# Tuning a minibinder against a DUF302 domain-containing protein

The target, a DUF302 domain-containing protein: MTPYGFTKVLAMPFETVKDLVVKALEKEGFGILTEIDVREKFKEKLGIDFKKYVILGACNPPYAHKAILAEEDIGLLLPCNVIVYEKDQGTALAIIRPKVAMQMVKNEILGNLAEDVEAKLEKVFSSIV

The starting minibinder, 93 residues long: GLEEGIREYVRKAKKLIEGVESEEDYRRAYGNIQGLRSKMNDAYEKKFKELAREGKLESEEYEELKRIMKKFYKAHAKSVKALKRKRREIRSR

Structure prediction before any mutation:
């Protein structure tokens, strides 16, 4: 359990969880803008074998647009990261909690946007069972 | 089916773990157990895609598939834990 994200382990293969979370994100208006295949990168850069681990950068464009208009430097905290990785017990899914990530930001407009985005991300997280 | 596959997995994993007497045995057993996991995941994915294509992801068949995979991953985690215990015993000699 981590305080900055929604986290759980599913009794499903890695590829299945990844596909489901992408589809659930799309239903809530989030597209995937970035994908980092961490296992591939560790093999390429360090020559080591690693478990399947992916970092997905999810973006809901209307919310991202409003956030950047409210504070141009907020891009340092975007996009919303979603991670999927293998465990012996199944596949871990974790999704950033924007309200917690934005605790250091003193901007009321951003606080309200983060609350709305987090509600959507919690819905995505809860829908994968 | 997949439930029969769990019993086969457990039998094979137990045998592999029991045969570990060296670091080399550990590495070989670990790789073989991960291969067994991979075969089970492939069988799951085939059935999952079939159910998804047929619109059955809210069906009793899908609920049964989920139950079976919970049993499988529980067994797999136990196997890996037991294998790592064997490695610790070897290293303490």
């Amino acid at each position: 359990m981590t305080p900055y994200g929604f986290t759980k382990v599913l009794a499903m293969p890695f590829e299945t969880v990844k596909d489901l979370v992408v589809k659930a994100l799309e239903k809530e208006g989030f597209g995937i803008l970035t994908e980092i295949d961490v296992r591939e990168k560790f093999k390429e850069k360090l020559g080591i074998d690693f478990k399947k681990y992916v970092i997905l950068g999810a973006c809901n464009p209307p919310y991202a647009h409003k956030a950047i208009l409210a504070e141009e430097d907020i891009g340092l905290l975007l996009p919303c990261n979603v991670i999927v990785y293998e465990k012996d017990q199944g596949t871990a899914l974790a999704i950033i909690r924007p309200k917690v990530a934005m605790q250091m930001v003193k901007n009321e407009i951003l606080g309200n946007l983060a609350e709305d985005v987090e509600a959507k991300l919690e819905k995505v997280f809860s829908s994968i069972v | 089916g997949l439930e029969e596959g769990i019993r086969e997995y457990v039998r094979k994993a137990k045998k592999l773990i029991e045969g570990v007497e060296s670091e080399e045995d550990y590495r070989r057993a670990y790789g073989n157990i991960q291969g067994l996991r991979s075969k089970m995941n492939d069988a799951y994915e085939k059935k999952f895609k079939e159910l998804a294509r047929e619109g059955k992801l809210e069906s009793e068949e899908y609920e049964e598939l989920k139950r079976i995979m919970k049993k499988f991953y529980k067994a797999h985690a136990k196997s890996v834990k037991a294998l790592k215990r064997k490695r610790r015993e070897i290293r303490s000699r």

The binder lays its second and third helices across a site made largely of loops. On the target, Ala11, Met12 and Pro13 lead into a helix carrying Glu15, Thr16 and Leu20, while a strand bearing Glu86 and Lys87 runs into a loop of Asp88, Gln89 and Gly90. All structures and binding effects here are predicted by computer, not measured in a lab. Each trial makes substitutions in the parent, the best design so far.

1. N41D with V80M ranks higher than the starting design. The binder's Asp41 still rests on target Pro13, though near the like-charged Glu86, and its Met80 stays against target Asp88. Elsewhere, binder Arg37 gains a hydrogen bond to the target's Gly90 backbone, binder Lys84 forms a salt bridge with Asp88, and binder Glu45 no longer crowds target Glu15. These indirect changes may explain the gain. Both substitutions carry forward.

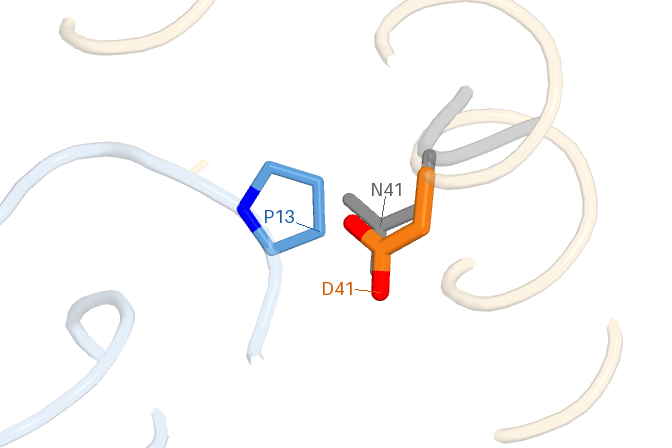
N41D beside target Pro13, with the old side chain in gray, the new one in orange and the target in blue. The close-ups each come from a single predicted structure, whose polar contacts are dashed; only those that persist from model to model count as bonds in the text.

2. F48D with K70L ranks far lower, and no reliable binding pose emerges. In the parent, Phe48 covers target Thr16 and Leu20, and Lys70 leans on target Ala11. A charged aspartate probably suits the greasy Leu20 poorly, but either substitution could be responsible. The parent stays.

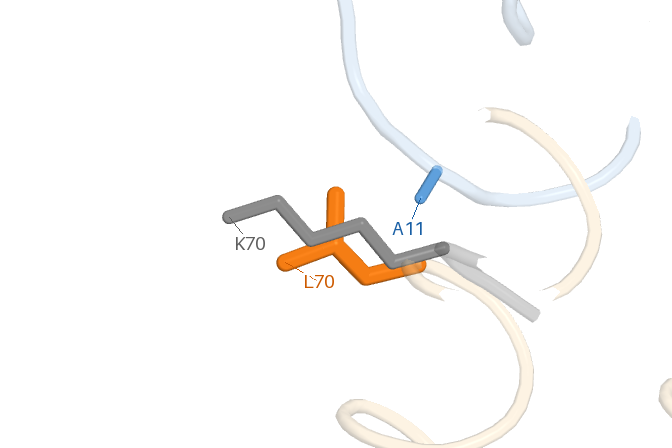
K70L beside target Ala11.

3. Y73H and A77G are predicted to destabilize the complex greatly. His73 meets the same target residues as the tyrosine (Ala11, Met12, Gln89 and Gly90), but with a smaller, more polar ring. Gly77 only grazes target Asp88 and Gln89, where alanine sits snugly, and glycine may also loosen the binder's helix. Both are dropped.

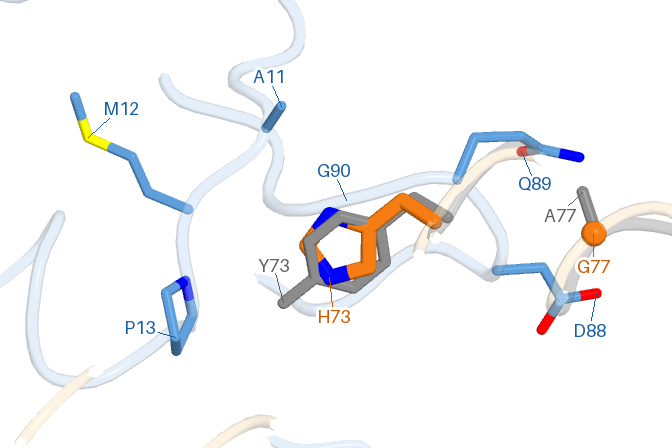
Y73H and A77G among target Ala11 to Pro13 and Asp88 to Gly90.

4. E64D with A77S leaves the ranking about the same. Binder position 64 has no lasting contact with the target as either acid. Ser77 keeps target Asp88 but loses Gln89, while binder Tyr62 gains a hydrogen bond to the target's Val129 backbone. A small polar residue seems acceptable at 77, though the parent is retained.

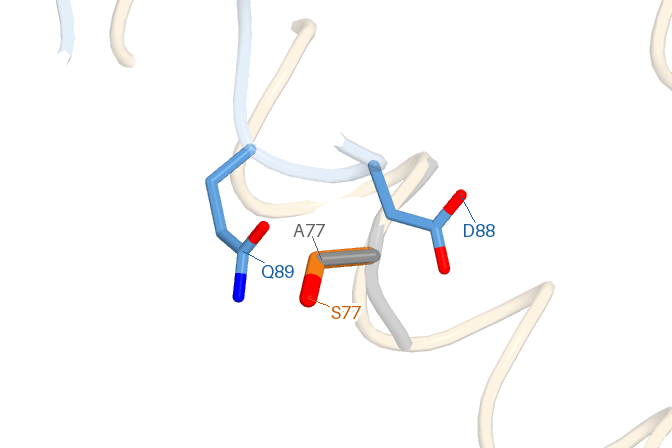
A77S next to target Asp88 and Gln89.

5. Q34Y with Y62L also ranks about level with the parent. Where glutamine only brushes target Glu86, Tyr34 lies against it and hydrogen-bonds to target Asp88. Leu62 gives up a faint touch on target Met12 and Val129. The added contacts bring no clear net benefit, and neither substitution is kept.

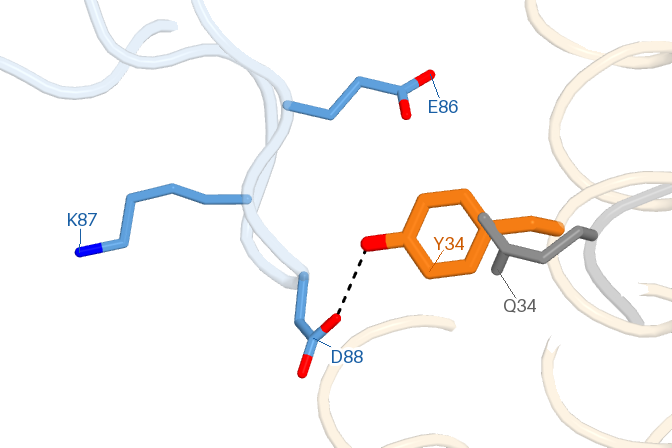
Q34Y with target Glu86, Lys87 and Asp88.

6. R37K, E45D and F48L make a far poorer predicted binder, one that cannot be placed on the target with confidence. The parent's Arg37 rests on target Glu86 and hydrogen-bonds to the backbone of Lys87 and Gly90, a span that lysine's lone amine may struggle to cover. The other substitutions shrink side chains facing target Pro13, Thr16 and Leu20, so the cause is uncertain. All are discarded.

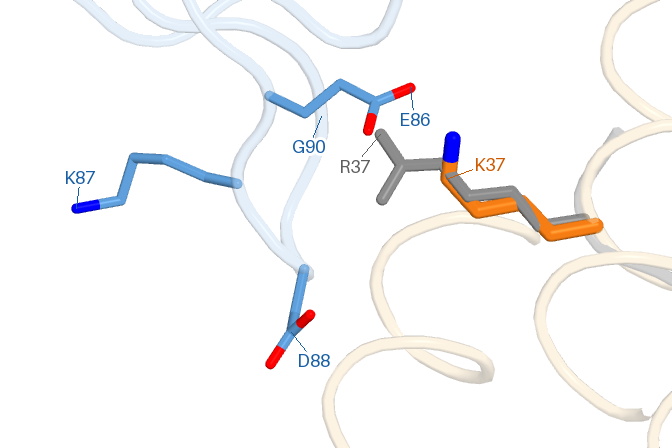
R37K overlaid on the parent's pose, with target Glu86, Lys87, Asp88 and Gly90.

7. With F48H and M80H, the ranking hardly moves. His48 holds on to target Thr16 but not Leu20, and His80 takes over methionine's place on target Asp88. The Leu20 contact therefore looks dispensable. The parent is unchanged.

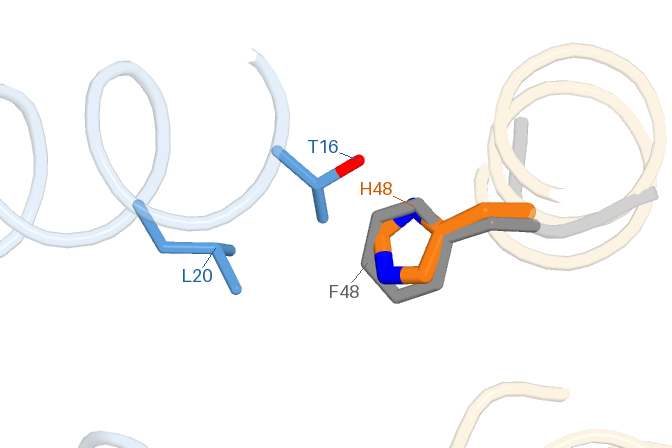
F48H beside target Thr16 and Leu20.

8. Y73K with K84H ranks far lower and yields no trustworthy pose. The parent's Tyr73 lies between the target's Ala11 and Gln89 loops, and a flexible, charged lysine is probably a poor stand-in for that flat ring. The variant also removes the lysine that pairs with target Asp88. Neither substitution survives.

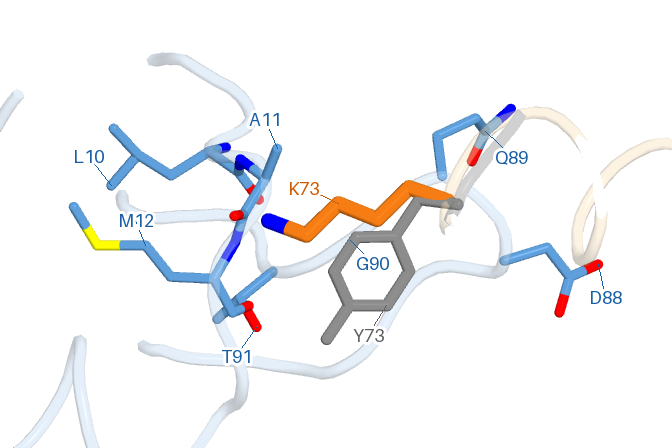
Y73K overlaid on the parent's pose, amid target Leu10 to Met12 and Asp88 to Thr91.

9. Y44Q, F48A and Y73F together rank about even with the parent. Phe73 keeps the tyrosine's contacts and adds target Pro13, suggesting that the ring matters more than the hydroxyl. Gln44 stays on Pro13 and hydrogen-bonds to target Thr16, which Ala48 scarcely reaches. New contacts from binder Glu45 to target Glu15 and from binder Lys66 to the target's Val129 backbone may offset the lost bulk. The parent stands.

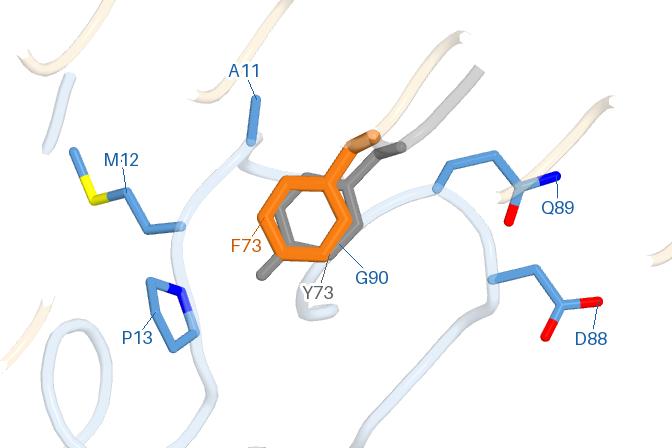
Y73F among target Ala11 to Pro13 and Asp88 to Gly90.

10. M69H with Y73K gives a far poorer predicted binder, without a dependable pose. The parent's Met69 only skims target Ala11, whereas its Tyr73 spans both loops. Lys73 is common to this trial and trial 8, making it the likelier cause, although it is never tested alone. The pair is set aside.

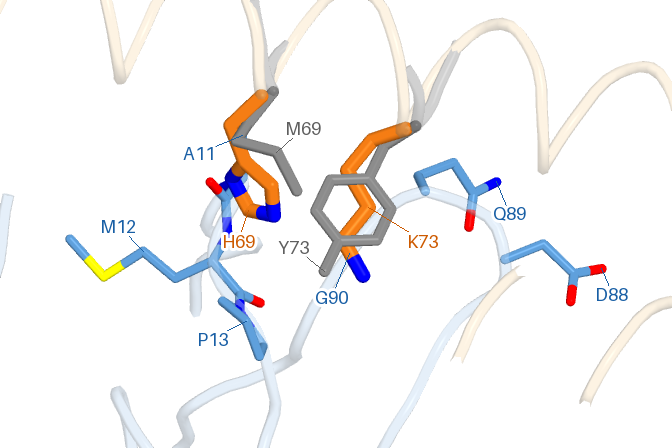
Y73K and M69H overlaid on the parent's pose, with target Ala11 to Pro13 and Asp88 to Gly90.

11. Q34K and H76K are predicted to destabilize the complex sharply. Lys76 keeps histidine's contact with target Asp88 and hydrogen-bonds to the backbone there and at Lys87, but binder Arg37 loses its bonds to target Lys87 and Gly90. Lys34 also sits near the target's positive Arg39. That repulsion and the lost arginine bonds plausibly outweigh the gains, and the parent remains.

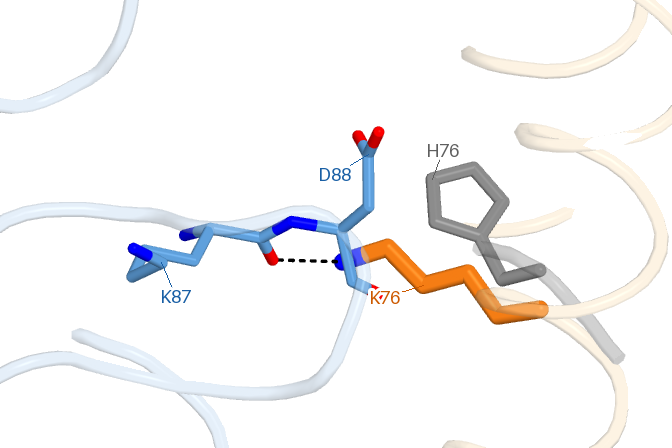
H76K next to target Lys87 and Asp88.

12. E8D, M40F and H76Y rank far below the parent. Binder positions 8 and 40 make no sustained target contact before or after, and Tyr76 sits on target Asp88 as histidine does. Binder Ala77 loses target Gln89, but that contact also goes harmlessly in trial 4, so the contacts do not explain this result. None is kept.

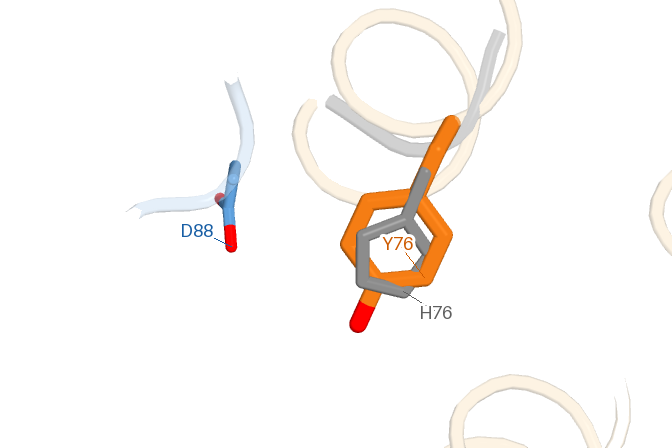
H76Y against target Asp88.

13. M80I with K84A makes little difference to the ranking. Ile80 still meets target Asp88, while Ala84 gives up the salt bridge to it, and binder Tyr62 picks up a hydrogen bond to the target's Val129 backbone. The bridge appears optional, which further implicates Lys73 in trial 8. The parent carries on.

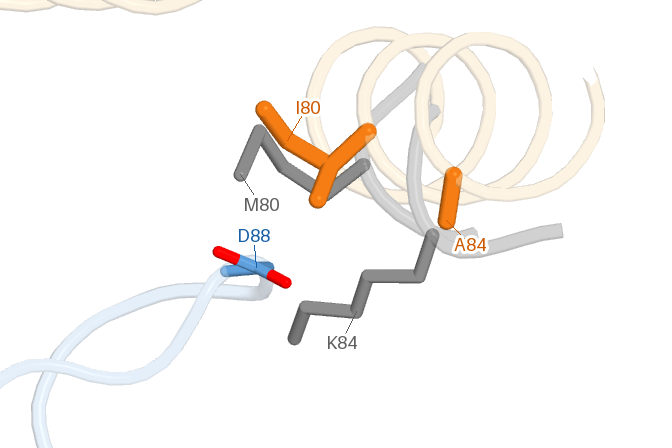
M80I and K84A near target Asp88.

14. E45Y and Y62M are predicted to stabilize the complex. The parent's Glu45 touches target Pro13, whereas Tyr45 lies along the target helix at Glu15, Thr16 and Asp19, hydrogen-bonding to Asp19. Removing a negative charge near this acidic patch may help. Met62 makes no lasting contact, but binder Lys66 and Tyr73 gain hydrogen bonds to the target backbone at Val129 and Met12, respectively. This variant becomes the parent.

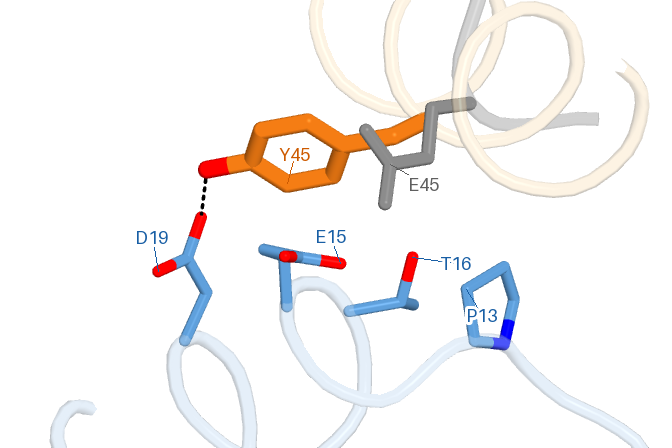
E45Y with target Pro13, Glu15, Thr16 and Asp19.

15. Y45K with M80I ranks about the same as this new parent. Lys45 trades the tyrosine's contacts for packing on target Pro13 and a salt bridge with target Glu15, and Ile80 stays on target Asp88. The backbone bonds gained in trial 14 disappear, as does binder Lys84's salt bridge. Lysine seems another workable partner for the acidic patch, but the parent keeps Tyr45 and Met80.

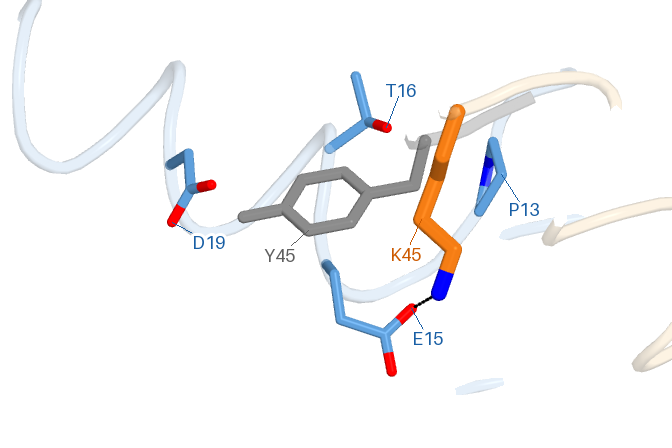
Y45K with target Pro13, Glu15, Thr16 and Asp19.

16. Y44F, Y45K and A52E produce a better predicted binder. Glu52 forms a salt bridge with target Lys23, where alanine has no stable contact. Phe44 keeps target Pro13 but leaves Thr16, and Lys45 rests on target Glu15. Binder Met69 now meets target Met12, while binder Tyr73 loses its hydrogen bond there. Since Lys45 brings no gain in trial 15, the new bridge is an appealing explanation, though no variant isolates it. All three carry forward.

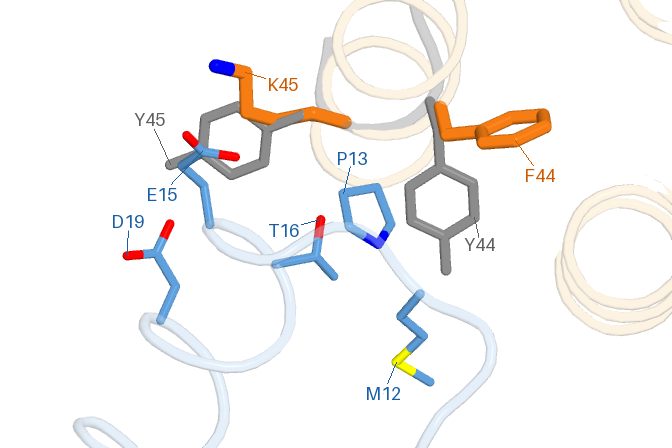
Y45K and Y44F near target Met12, Pro13, Glu15, Thr16 and Asp19.

17. D41L with K70T ranks lower. Leu41 stays on target Pro13 and removes the like-charge pairing with target Glu86, while Thr70 nearly loses target Ala11. Binder Arg37 swaps its backbone bonds to target Lys87 and Gly90 for a salt bridge with Glu86, and binder Lys45 gains a bridge with target Glu15. Asp41 may help steer the arginine toward the backbone, although the shorter Thr70 could also explain the drop. Both are rejected.

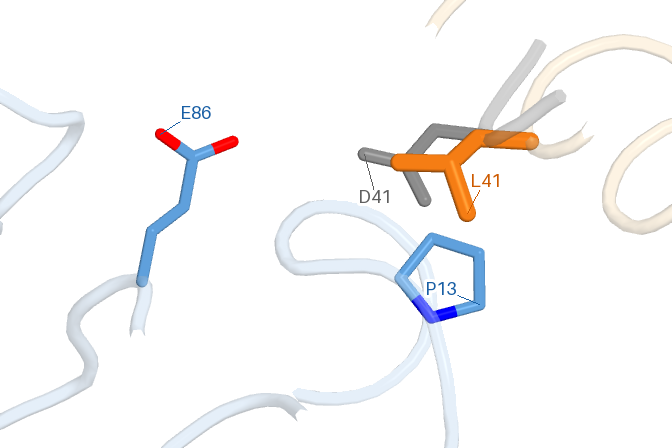
D41L beside target Pro13 and Glu86.

The best design overall comes from trial 16 and ranks far higher than the start. It carries N41D, Y44F, E45K, A52E, Y62M and V80M, and its interface is predicted with confidence.

The final sequence: GLEEGIREYVRKAKKLIEGVESEEDYRRAYGNIQGLRSKMDDAFKKKFKELEREGKLESEEMEELKRIMKKFYKAHAKSMKALKRKRREIRSR

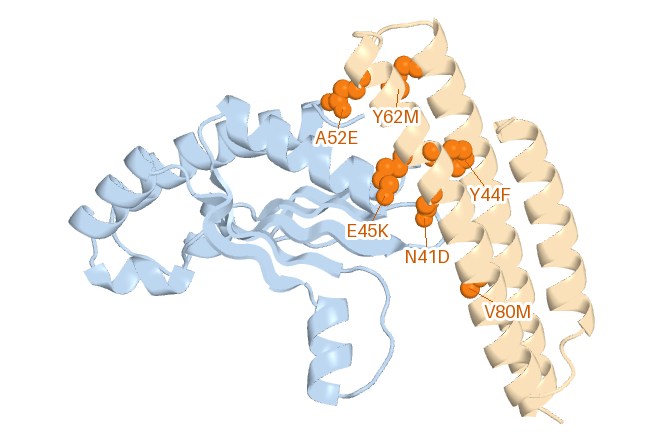
The final complex, with the target in pale blue, the binder in pale orange and side chains that differ from the start as orange spheres.

So what does this target want from a binder? The predictions favor tyrosine or phenylalanine at binder position 73, between the target's loops, and arginine at 37, bonded to the target backbone at Lys87 and Gly90. Around target Asp88, they favor histidine at binder position 76 and a small alanine or serine at 77, while 80 accepts methionine, isoleucine or histidine and the salt bridge from 84 seems optional.

Toward the target's helix, the higher-ranked binders place Asp41 and an aromatic residue at 44 on target Pro13, tyrosine or lysine at 45 by the acidic patch, and glutamate at 52 opposite target Lys23. They also keep Phe48, though histidine and alanine are tolerated, and Lys70 against target Ala11.

The predictions disfavor binders with lysine or histidine at 73, lysine at 34 or 37, aspartate at 48, lysine or tyrosine at 76, or glycine at 77, although each is seen only alongside other substitutions. They also argue against disturbing the backbone hydrogen bonds made by binder Arg37, even in exchange for a salt bridge.